The target is the bacterial small ribosomal subunit protein bS6.

Target sequence: MRTYETVVILHPDLIGDELTAQIDKLKGYLEGEQAEILNIDNWGSRKLAYLVRKQPRGTFVLYIYQAPAAAIAEFERRLRIEDSVLKFQTVQLEKGYQAPAEPVAEESEEETASPVAETETAEGEATA

Starting minibinder sequence: NERERRFLRLKKRYIKILKKLIEEGEDEEYKEVLRDYIEMIESLKKGKSFSIMKLIMATLHPQ

Backbone model:
């Protein structure tokens, strides 16, 4: 069980009850994978500097949760097929910044065998 | 504490990049969006929301 955060950009046409329902649906995906939701933070609809999946705006929603590492792959697989999810990014929250000599499986596992999302996003980071 | 230091360095770096893009940009709507991004990043609490910063920076190029 580790702590993760995932931010999603949701389609701007989702507002009001429809937005709430989609936020709850994604929350349900995490809970279905045995995740414990720590926080959900709705940052609201915002303009995008460049179009994302042809949209000029998107709603940013942050999920902070604890889950087994295996849950991330399934969660992100579901996010990829959600029509309303324009983009997402998952990051593992780490305890230590430097892992000098401490060889424990804690962090090496995280960095070398990153969840699918981190591996895929790492390829994209070269463009930033 | 190490995590907070890493967070602060990344936050400073990203804000500096966004400010440079604002200075170089000519489109006022584009610059207004970048200012909103700076405000979003500045509002982040210490050691929290690395994902938001990474996602913002990932949307700074044509998708």
């Amino acid at each position: 069980m580790r702590t993760y955060e995932t931010v999603v950009i949701l389609h701007p046409d989702l507002i009001g009850d429809e937005l709430t329902a989609q936020i709850d649906k994604l929350k349900g995906y995490l809970e279905g994978e045995q995740a414990e939701i720590l926080n959900i933070d709705n940052w609201g609809s915002r303009k995008l500097a460049y179009l994302v999946r042809k949209q000029p705006r998107g709603t940013f929603v942050l999920y902070i949760y604890q889950a087994p590492a295996a849950a991330i792959a399934e969660f992100e697989r579901r996010l990829r097929i959600e029509d309303s999810v324009l983009k997402f990014q998952t990051v593992q929250l780490e305890k230590g910044y430097q892992a000098p000599a401490e060889p424990v499986a804690e962090e090496s596992e995280e960095e070398t065998a990153s969840p699918v999302a981190e591996t895929e996003t790492a390829e994209g980071e070269a463009t930033a | 504490n190490e995590r907070e230091r890493r967070f602060l360095r990344l936050k400073k770096r990203y804000i500096k990049i966004l400010k440079k893009l604002i200075e170089e940009g000519e489109d006022e709507e584009y610059k207004e969006v970048l200012r909103d991004y700076i405000e979003m990043i500045e509002s982040l609490k210490k050691g929290k929301s690395f994902s938001i910063m990474k996602l913002i920076m990932a949307t700074l190029h044509p998708q």

All structures and changes in binding described here came from prediction, and none was measured.

## Round 1: T59L

Predicted binding after T59L was better than that of the starting design. In the binder's third helix, T59 had rested against target V52 and K87. Leucine kept K87 but exchanged V52 for I9 and F60, on the target's β-sheet, as the binder settled into a new position. The longer, nonpolar side chain probably suited this hydrophobic patch better than a small polar one. The T59L design became the parent.

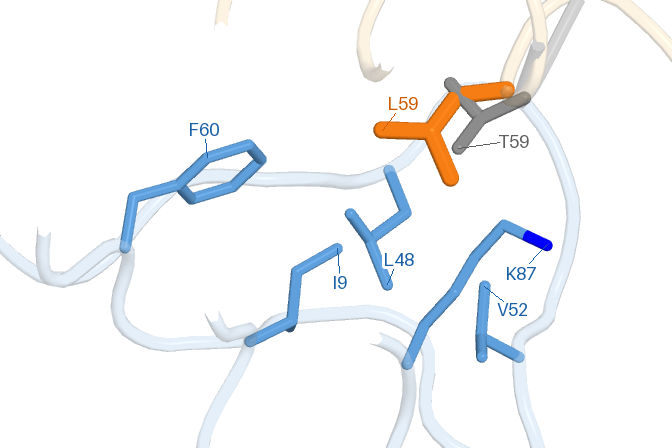
T59L beside target I9, L48, V52, F60 and K87, with the old side chain in gray, the new one in orange and target residues in blue. Each close-up shows one of several predicted models, with close polar atoms joined by dashes; only those that persist from model to model count as bonds in the text.

## Round 2: L44I

The L44I variant was predicted to bind on par with the parent. L44, in the loop after the binder's second helix, had leaned on target W43, whereas isoleucine only grazed it. Binder S49 also lost its backbone hydrogen bond to target E5. Neither loss carried an evident cost, suggesting some tolerance in this loop, and the parent was retained.

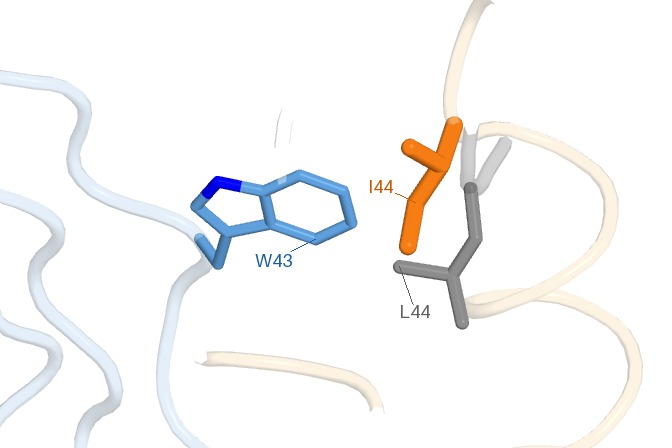
L44I beside target W43.

## Round 3: R9H and L55D

With R9H and L55D, predicted binding was much worse, and the complex could not be modelled reliably. Binder R9, in the first helix, had made no lasting contact, while L55 in the third helix had lain against target V7, I9, F60, K87 and Q89. Burying a charged aspartate on that largely nonpolar surface was the likelier problem, although the mutations were not separated. Both were dropped.

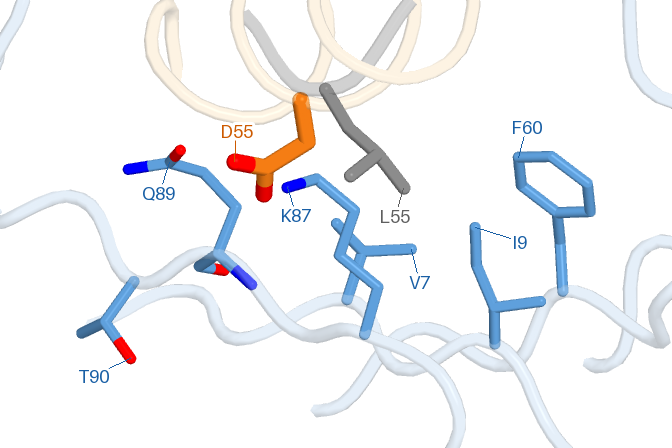
L55D shown against target V7, I9, F60, K87 and Q89.

## Round 4: D36K and Q63A

Introducing D36K and Q63A sharply lowered predicted binding and left no dependable model of the complex. D36, in the binder's second helix, had formed a salt bridge with target R46, so lysine would have turned attraction into repulsion. The binder's C-terminal Q63 had touched target L51 and V52 and hydrogen bonded to K87, a bond that alanine's side chain cannot make. Either change could have been responsible, and neither was kept.

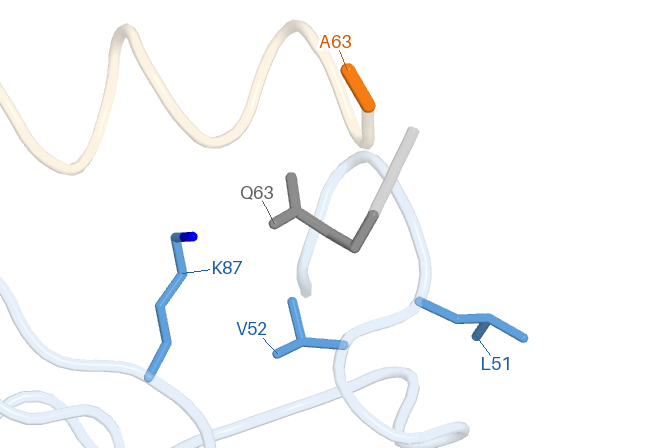
Q63A shown against target L51, V52 and K87.

## Round 5: R3E

Computed binding after R3E matched that of the parent. Near the start of the binder's first helix, arginine had only brushed target K95, and glutamate brushed E94 and K95. Such glancing contacts probably explained why reversing the charge mattered so little. The parent stayed in place.

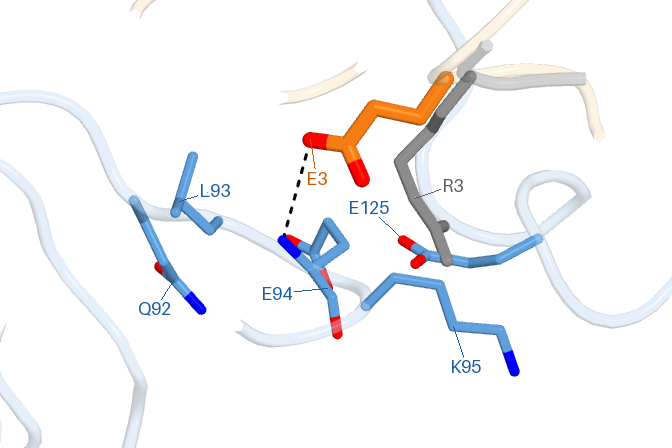
R3E near target L93, E94 and K95.

## Round 6: R13L

For the R13L variant, predicted binding was about level with the parent's. Neither side chain at this first-helix position engaged the target, so the added hydrophobicity had no partner. A change in placement brought binder R3 against target E94 and drew binder S51 off target V7, with no net benefit. The mutation was not adopted.

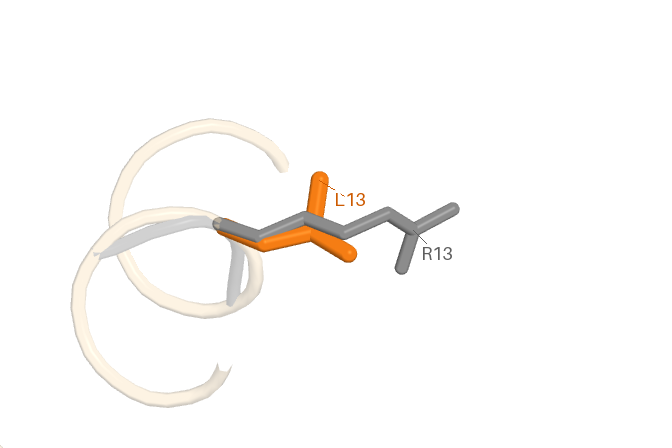
R13L, with no target residue near enough to be drawn.

## Round 7: Y14F and L59I

Under Y14F and L59I, binding was predicted to be far worse. Binder position 14, in the first helix, stayed clear of the target. Isoleucine at 59 kept target I9 and K87 but traded F60 for V52, partly returning to threonine's contacts. Binder Q63 lost target V52 and its hydrogen bond to K87, while binder Y37 gained a bond to the target's K47 backbone.

Like threonine, isoleucine is β-branched and may have reached F60 less readily than leucine, but an effect of Y14F on the binder's fold could not be excluded. The pair was discarded.

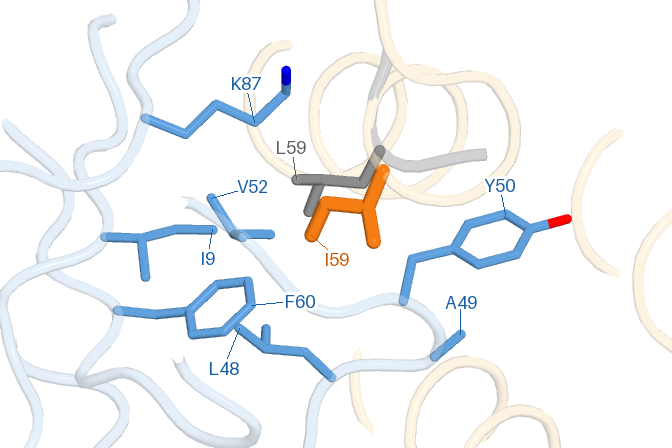
L59I among target I9, V52, F60 and K87.

## Round 8: S51D

Introducing S51D greatly reduced predicted binding, and no trustworthy binding mode emerged. Early in the binder's third helix, S51 had hydrogen bonded to target E5 through both backbone and side chain, while sitting against V7 and V91. Aspartate would have placed a negative charge beside that glutamate in a confined space, a plausible cause of the loss. It was not kept.

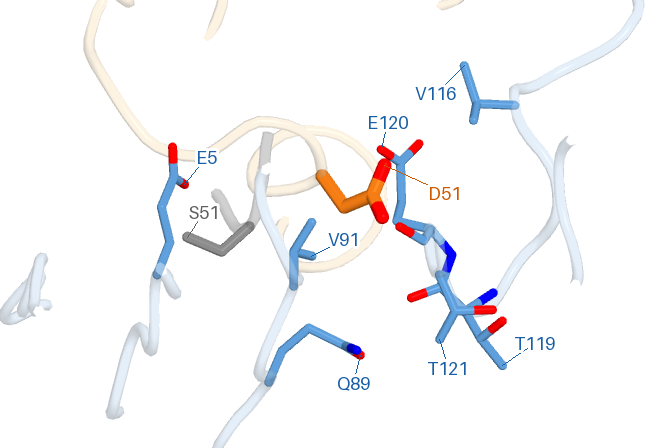
S51D shown against target E5, Q89 and V91.

## Round 9: R6V and F50Y

Modelled binding after R6V and F50Y was comparable to the parent's. Valine in the binder's first helix picked up target P100, where arginine had made no regular contact. At the start of the third helix, tyrosine preserved F50's hydrogen bond to target E5, which is understandable for a bond made by the backbone. The pair offered no advantage and was set aside.

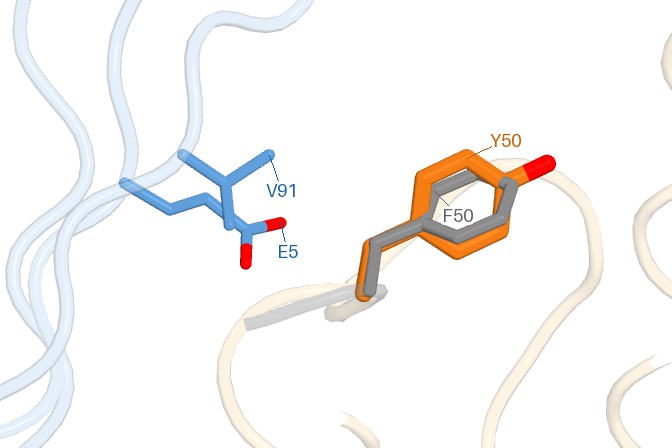
F50Y beside target E5 and V91.

## Round 10: K45L and L55Y

The variant carrying K45L and L55Y had far weaker predicted binding than the parent, and its placement on the target was uncertain. Binder loop residue K45 had not engaged the target. Tyrosine at 55, however, would have had to fit a rigid ring and a hydroxyl where leucine met target V7, I9 and F60. Crowding was a reasonable explanation, though K45L may have contributed. Neither mutation went forward.

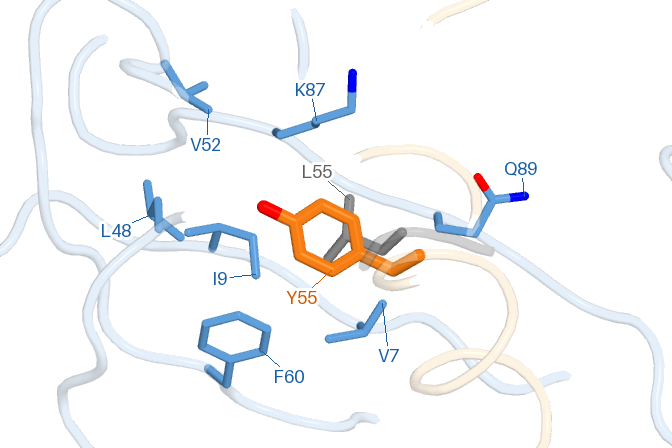
L55Y among target V7, I9, F60, K87 and Q89.

## Round 11: M40L and K45D

With M40L and K45D, computed binding was much poorer. From the binder's second helix, M40 had spanned target W43, R46 and F60; the shorter, branched leucine no longer reached F60. Position 45 remained out of contact. Binder S49 lost its backbone bond to target E5, and binder S51 and Q63 left target V7 and V52, respectively, while the Y37 bond to the target's K47 backbone reappeared.

Methionine's reach and flexibility may have helped seat the binder, but the charge reversal at 45 was not tested alone. The parent was retained.

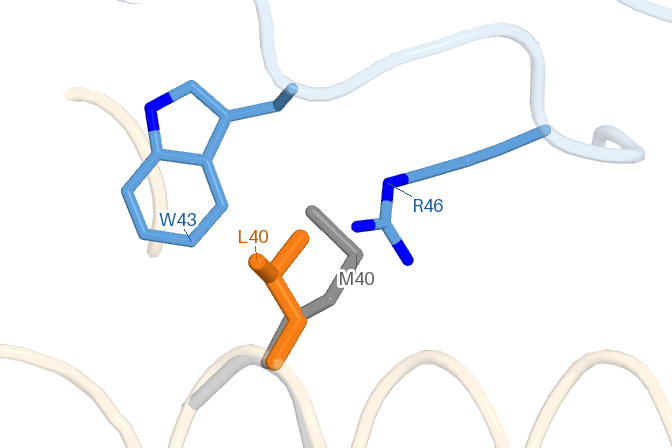
M40L beside target W43 and R46.

## Round 12: L44P

Introducing L44P lowered predicted binding. Proline gave up leucine's contact with target W43, which binder S43 and K46 took over. Binder S49 and F50 both lost their backbone hydrogen bonds to target E5, although the S49 side chain formed one. Since isoleucine had been tolerated with little W43 contact, the likelier cause was proline's constrained backbone reshaping the loop leading to E5. The mutation was rejected.

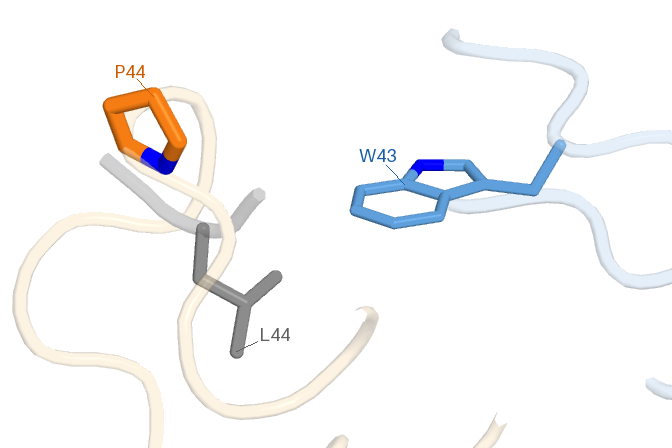
L44P beside target W43.

## Round 13: K11F and K46R

Predicted binding after K11F and K46R fell far below the parent's. Neither the binder's first-helix position 11 nor its loop position 46 held a contact before or after, so local interactions did not explain the result. The binder nevertheless moved: Q63 lost target V52 and its bond to K87, and S49 switched from a backbone to a side-chain bond with target E5. Binder Y37 gained target L48 and a bond to the K47 backbone. Both mutations were dropped.

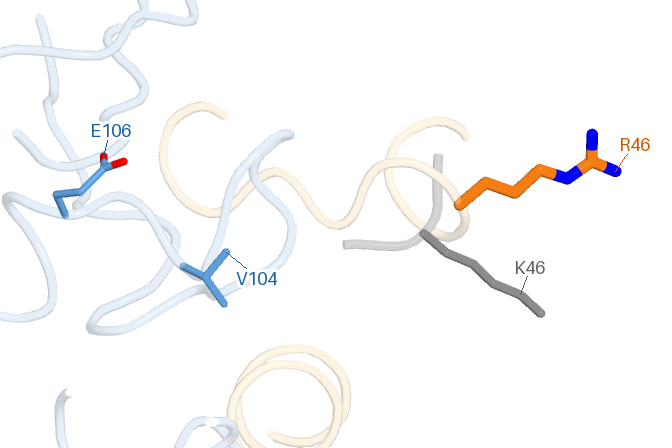
K46R with target V104 and E106.

## Round 14: L60F

The L60F variant was predicted to bind far more weakly than the parent. Late in the binder's third helix, leucine had only skimmed target Y50. Phenylalanine lay against target A49 and Y50 and made a backbone hydrogen bond to Y50. However, binder Q63 again lost target V52 and its bond to K87, as binder Y37 bonded to the target's K47 backbone. The ring may have gained local contact by displacing the binder from a better overall fit. Leucine was kept.

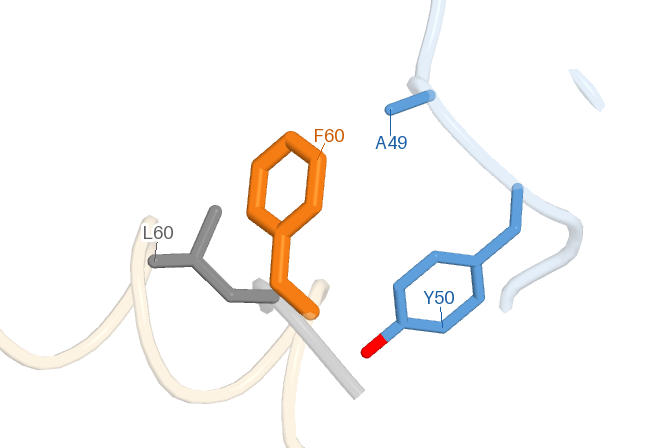
L60F beside target A49 and Y50.

## Round 15: S43V and L59W

Under S43V and L59W, predicted binding was markedly worse. Valine at the end of the binder's second helix met target W43 more fully than serine had. Tryptophan kept leucine's contacts and added target L48, Y50 and V52, with a backbone bond to Y50. Meanwhile, binder S51 and I52 both left target V7, the S49 bond to target E5 moved from backbone to side chain, and binder Y37 again bonded to the target's K47 backbone.

The bulky indole may have levered the third helix off the sheet, though its effect was not isolated from S43V. The pair was not adopted.

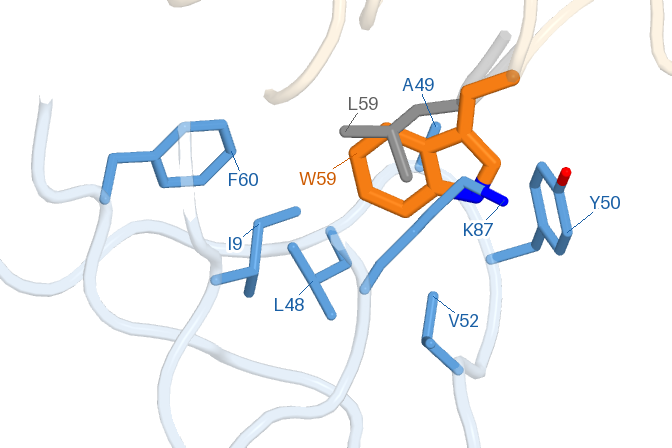
L59W among target I9, L48, Y50, V52, F60 and K87.

## Round 16: R6K and K45T

Introducing R6K and K45T left predicted binding essentially intact. Neither binder position, in the first helix and the loop after the second, maintained contact with the target in either design. The result showed that lysine was dispensable at 45, at least in this pairing, which lent some support to suspecting L55Y and M40L in rounds 10 and 11. The parent was unchanged.

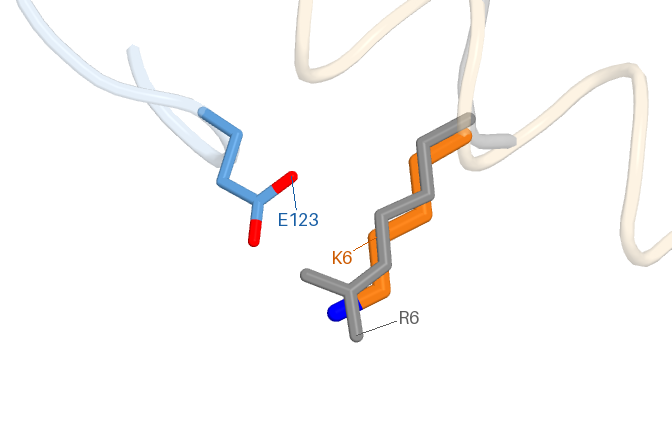
R6K near target E123.

## Round 17: V33L and Q63Y

Computed binding after V33L and Q63Y was far worse than the parent's, with no convincing arrangement of the complex. V33, in the binder's second helix, had fitted against target K47, L48 and A49, where leucine may have been too long. Tyrosine at 63 replaced the amide that had bonded to target K87 with a bulky ring. As in round 4, the role of Q63 could not be separated from the accompanying mutation. Both were discarded.

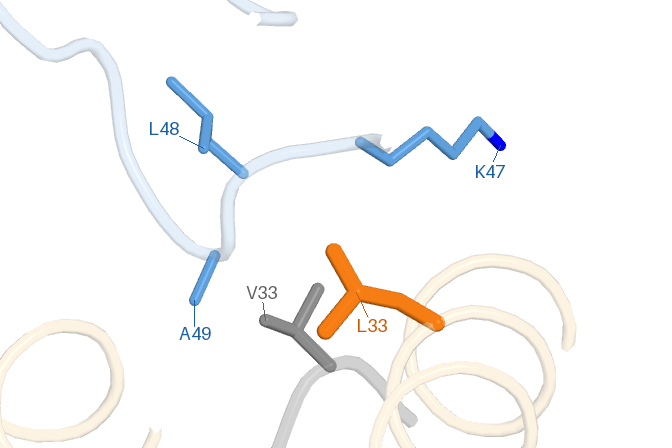
V33L beside target K47, L48 and A49.

## Round 18: S51A and I52L

The variant with S51A and I52L had stronger predicted binding than the parent. Alanine lost serine's side-chain hydrogen bond to target E5 and its V7 contact, but kept the backbone bond and stayed against E5 and V91. Next door in the third helix, leucine retained target W43 and exchanged V7 for F60.

The serine hydroxyl was evidently not required. Better packing against the aromatic residues or the greater helix propensity of both replacements could have helped, and neither mutation could be credited alone. This design became the parent.

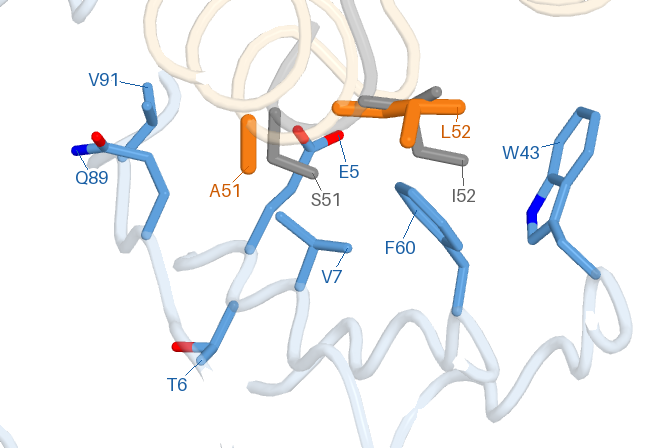
S51A and I52L among target E5, V7, W43, F60 and V91.

## Round 19: N1S and S49G

With N1S and S49G, predicted binding was much better. The binder's first residue stayed away from the target, and glycine at 49, just before the third helix, preserved the backbone bond to target E5. As the binder repositioned, its K48 came against target I64, and its Y37 stopped resting on target A49 while still bonding to that backbone.

Glycine may have allowed a turn that is strained for serine, but the contacts alone did not explain so large a gain, and N1S was not tested separately. Both mutations were carried forward.

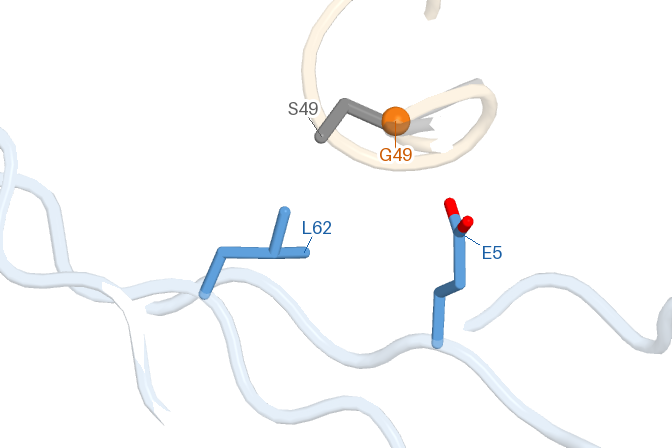
S49G beside target E5 and L62.

## The final design and the target's preferences

The round 19 design was the best overall, combining N1S, S49G, S51A, I52L and T59L. It was predicted to bind far better than the starting design, with a confidently modelled interface.

Final sequence: SERERRFLRLKKRYIKILKKLIEEGEDEEYKEVLRDYIEMIESLKKGKGFALMKLIMALLHPQ

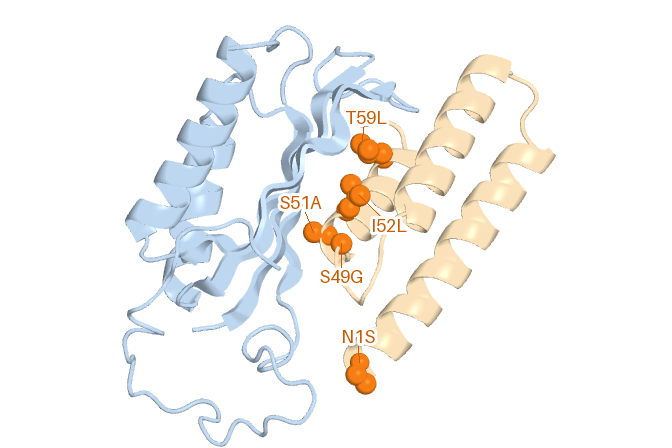
The whole final complex, with the target in pale blue, the binder in pale orange and side chains that differ from the start as orange spheres.

The predictions favored moderately sized aliphatic side chains over the target's hydrophobic sheet. Binder L55 covered target V7, I9 and F60, L59 met I9 and F60, and M40 and L52 met W43 and F60. Leucine at 59 was the one improvement isolated by a single mutation. At target E5, the favored arrangement was backbone hydrogen bonding from binder residues 49 to 51, with glycine at 49 and a small, uncharged residue at 51.

Around that core, the best design kept compact V33 against target residues 47 to 49, Y37 bonded to the target's A49 backbone, and Q63 bonded to target K87. Acidic binder residues E29 and D36 paired with target K47 and R46. None of these was tested alone, and the first-helix positions 3, 6 and 13 offered little to gain.

The clearest binder changes to avoid were aspartate at 51, phenylalanine at 60 and proline at 44. Paired mutations also argued, less directly, against aspartate or tyrosine at 55, isoleucine or tryptophan at 59, leucine at 33 or 40, lysine at 36 and replacing Q63. New contacts were no guarantee of better predicted binding: the bond from binder Y37 to the target's K47 backbone appeared only in much weaker variants. The predictions favored side chains that fitted the sheet while leaving the rest of the binder seated.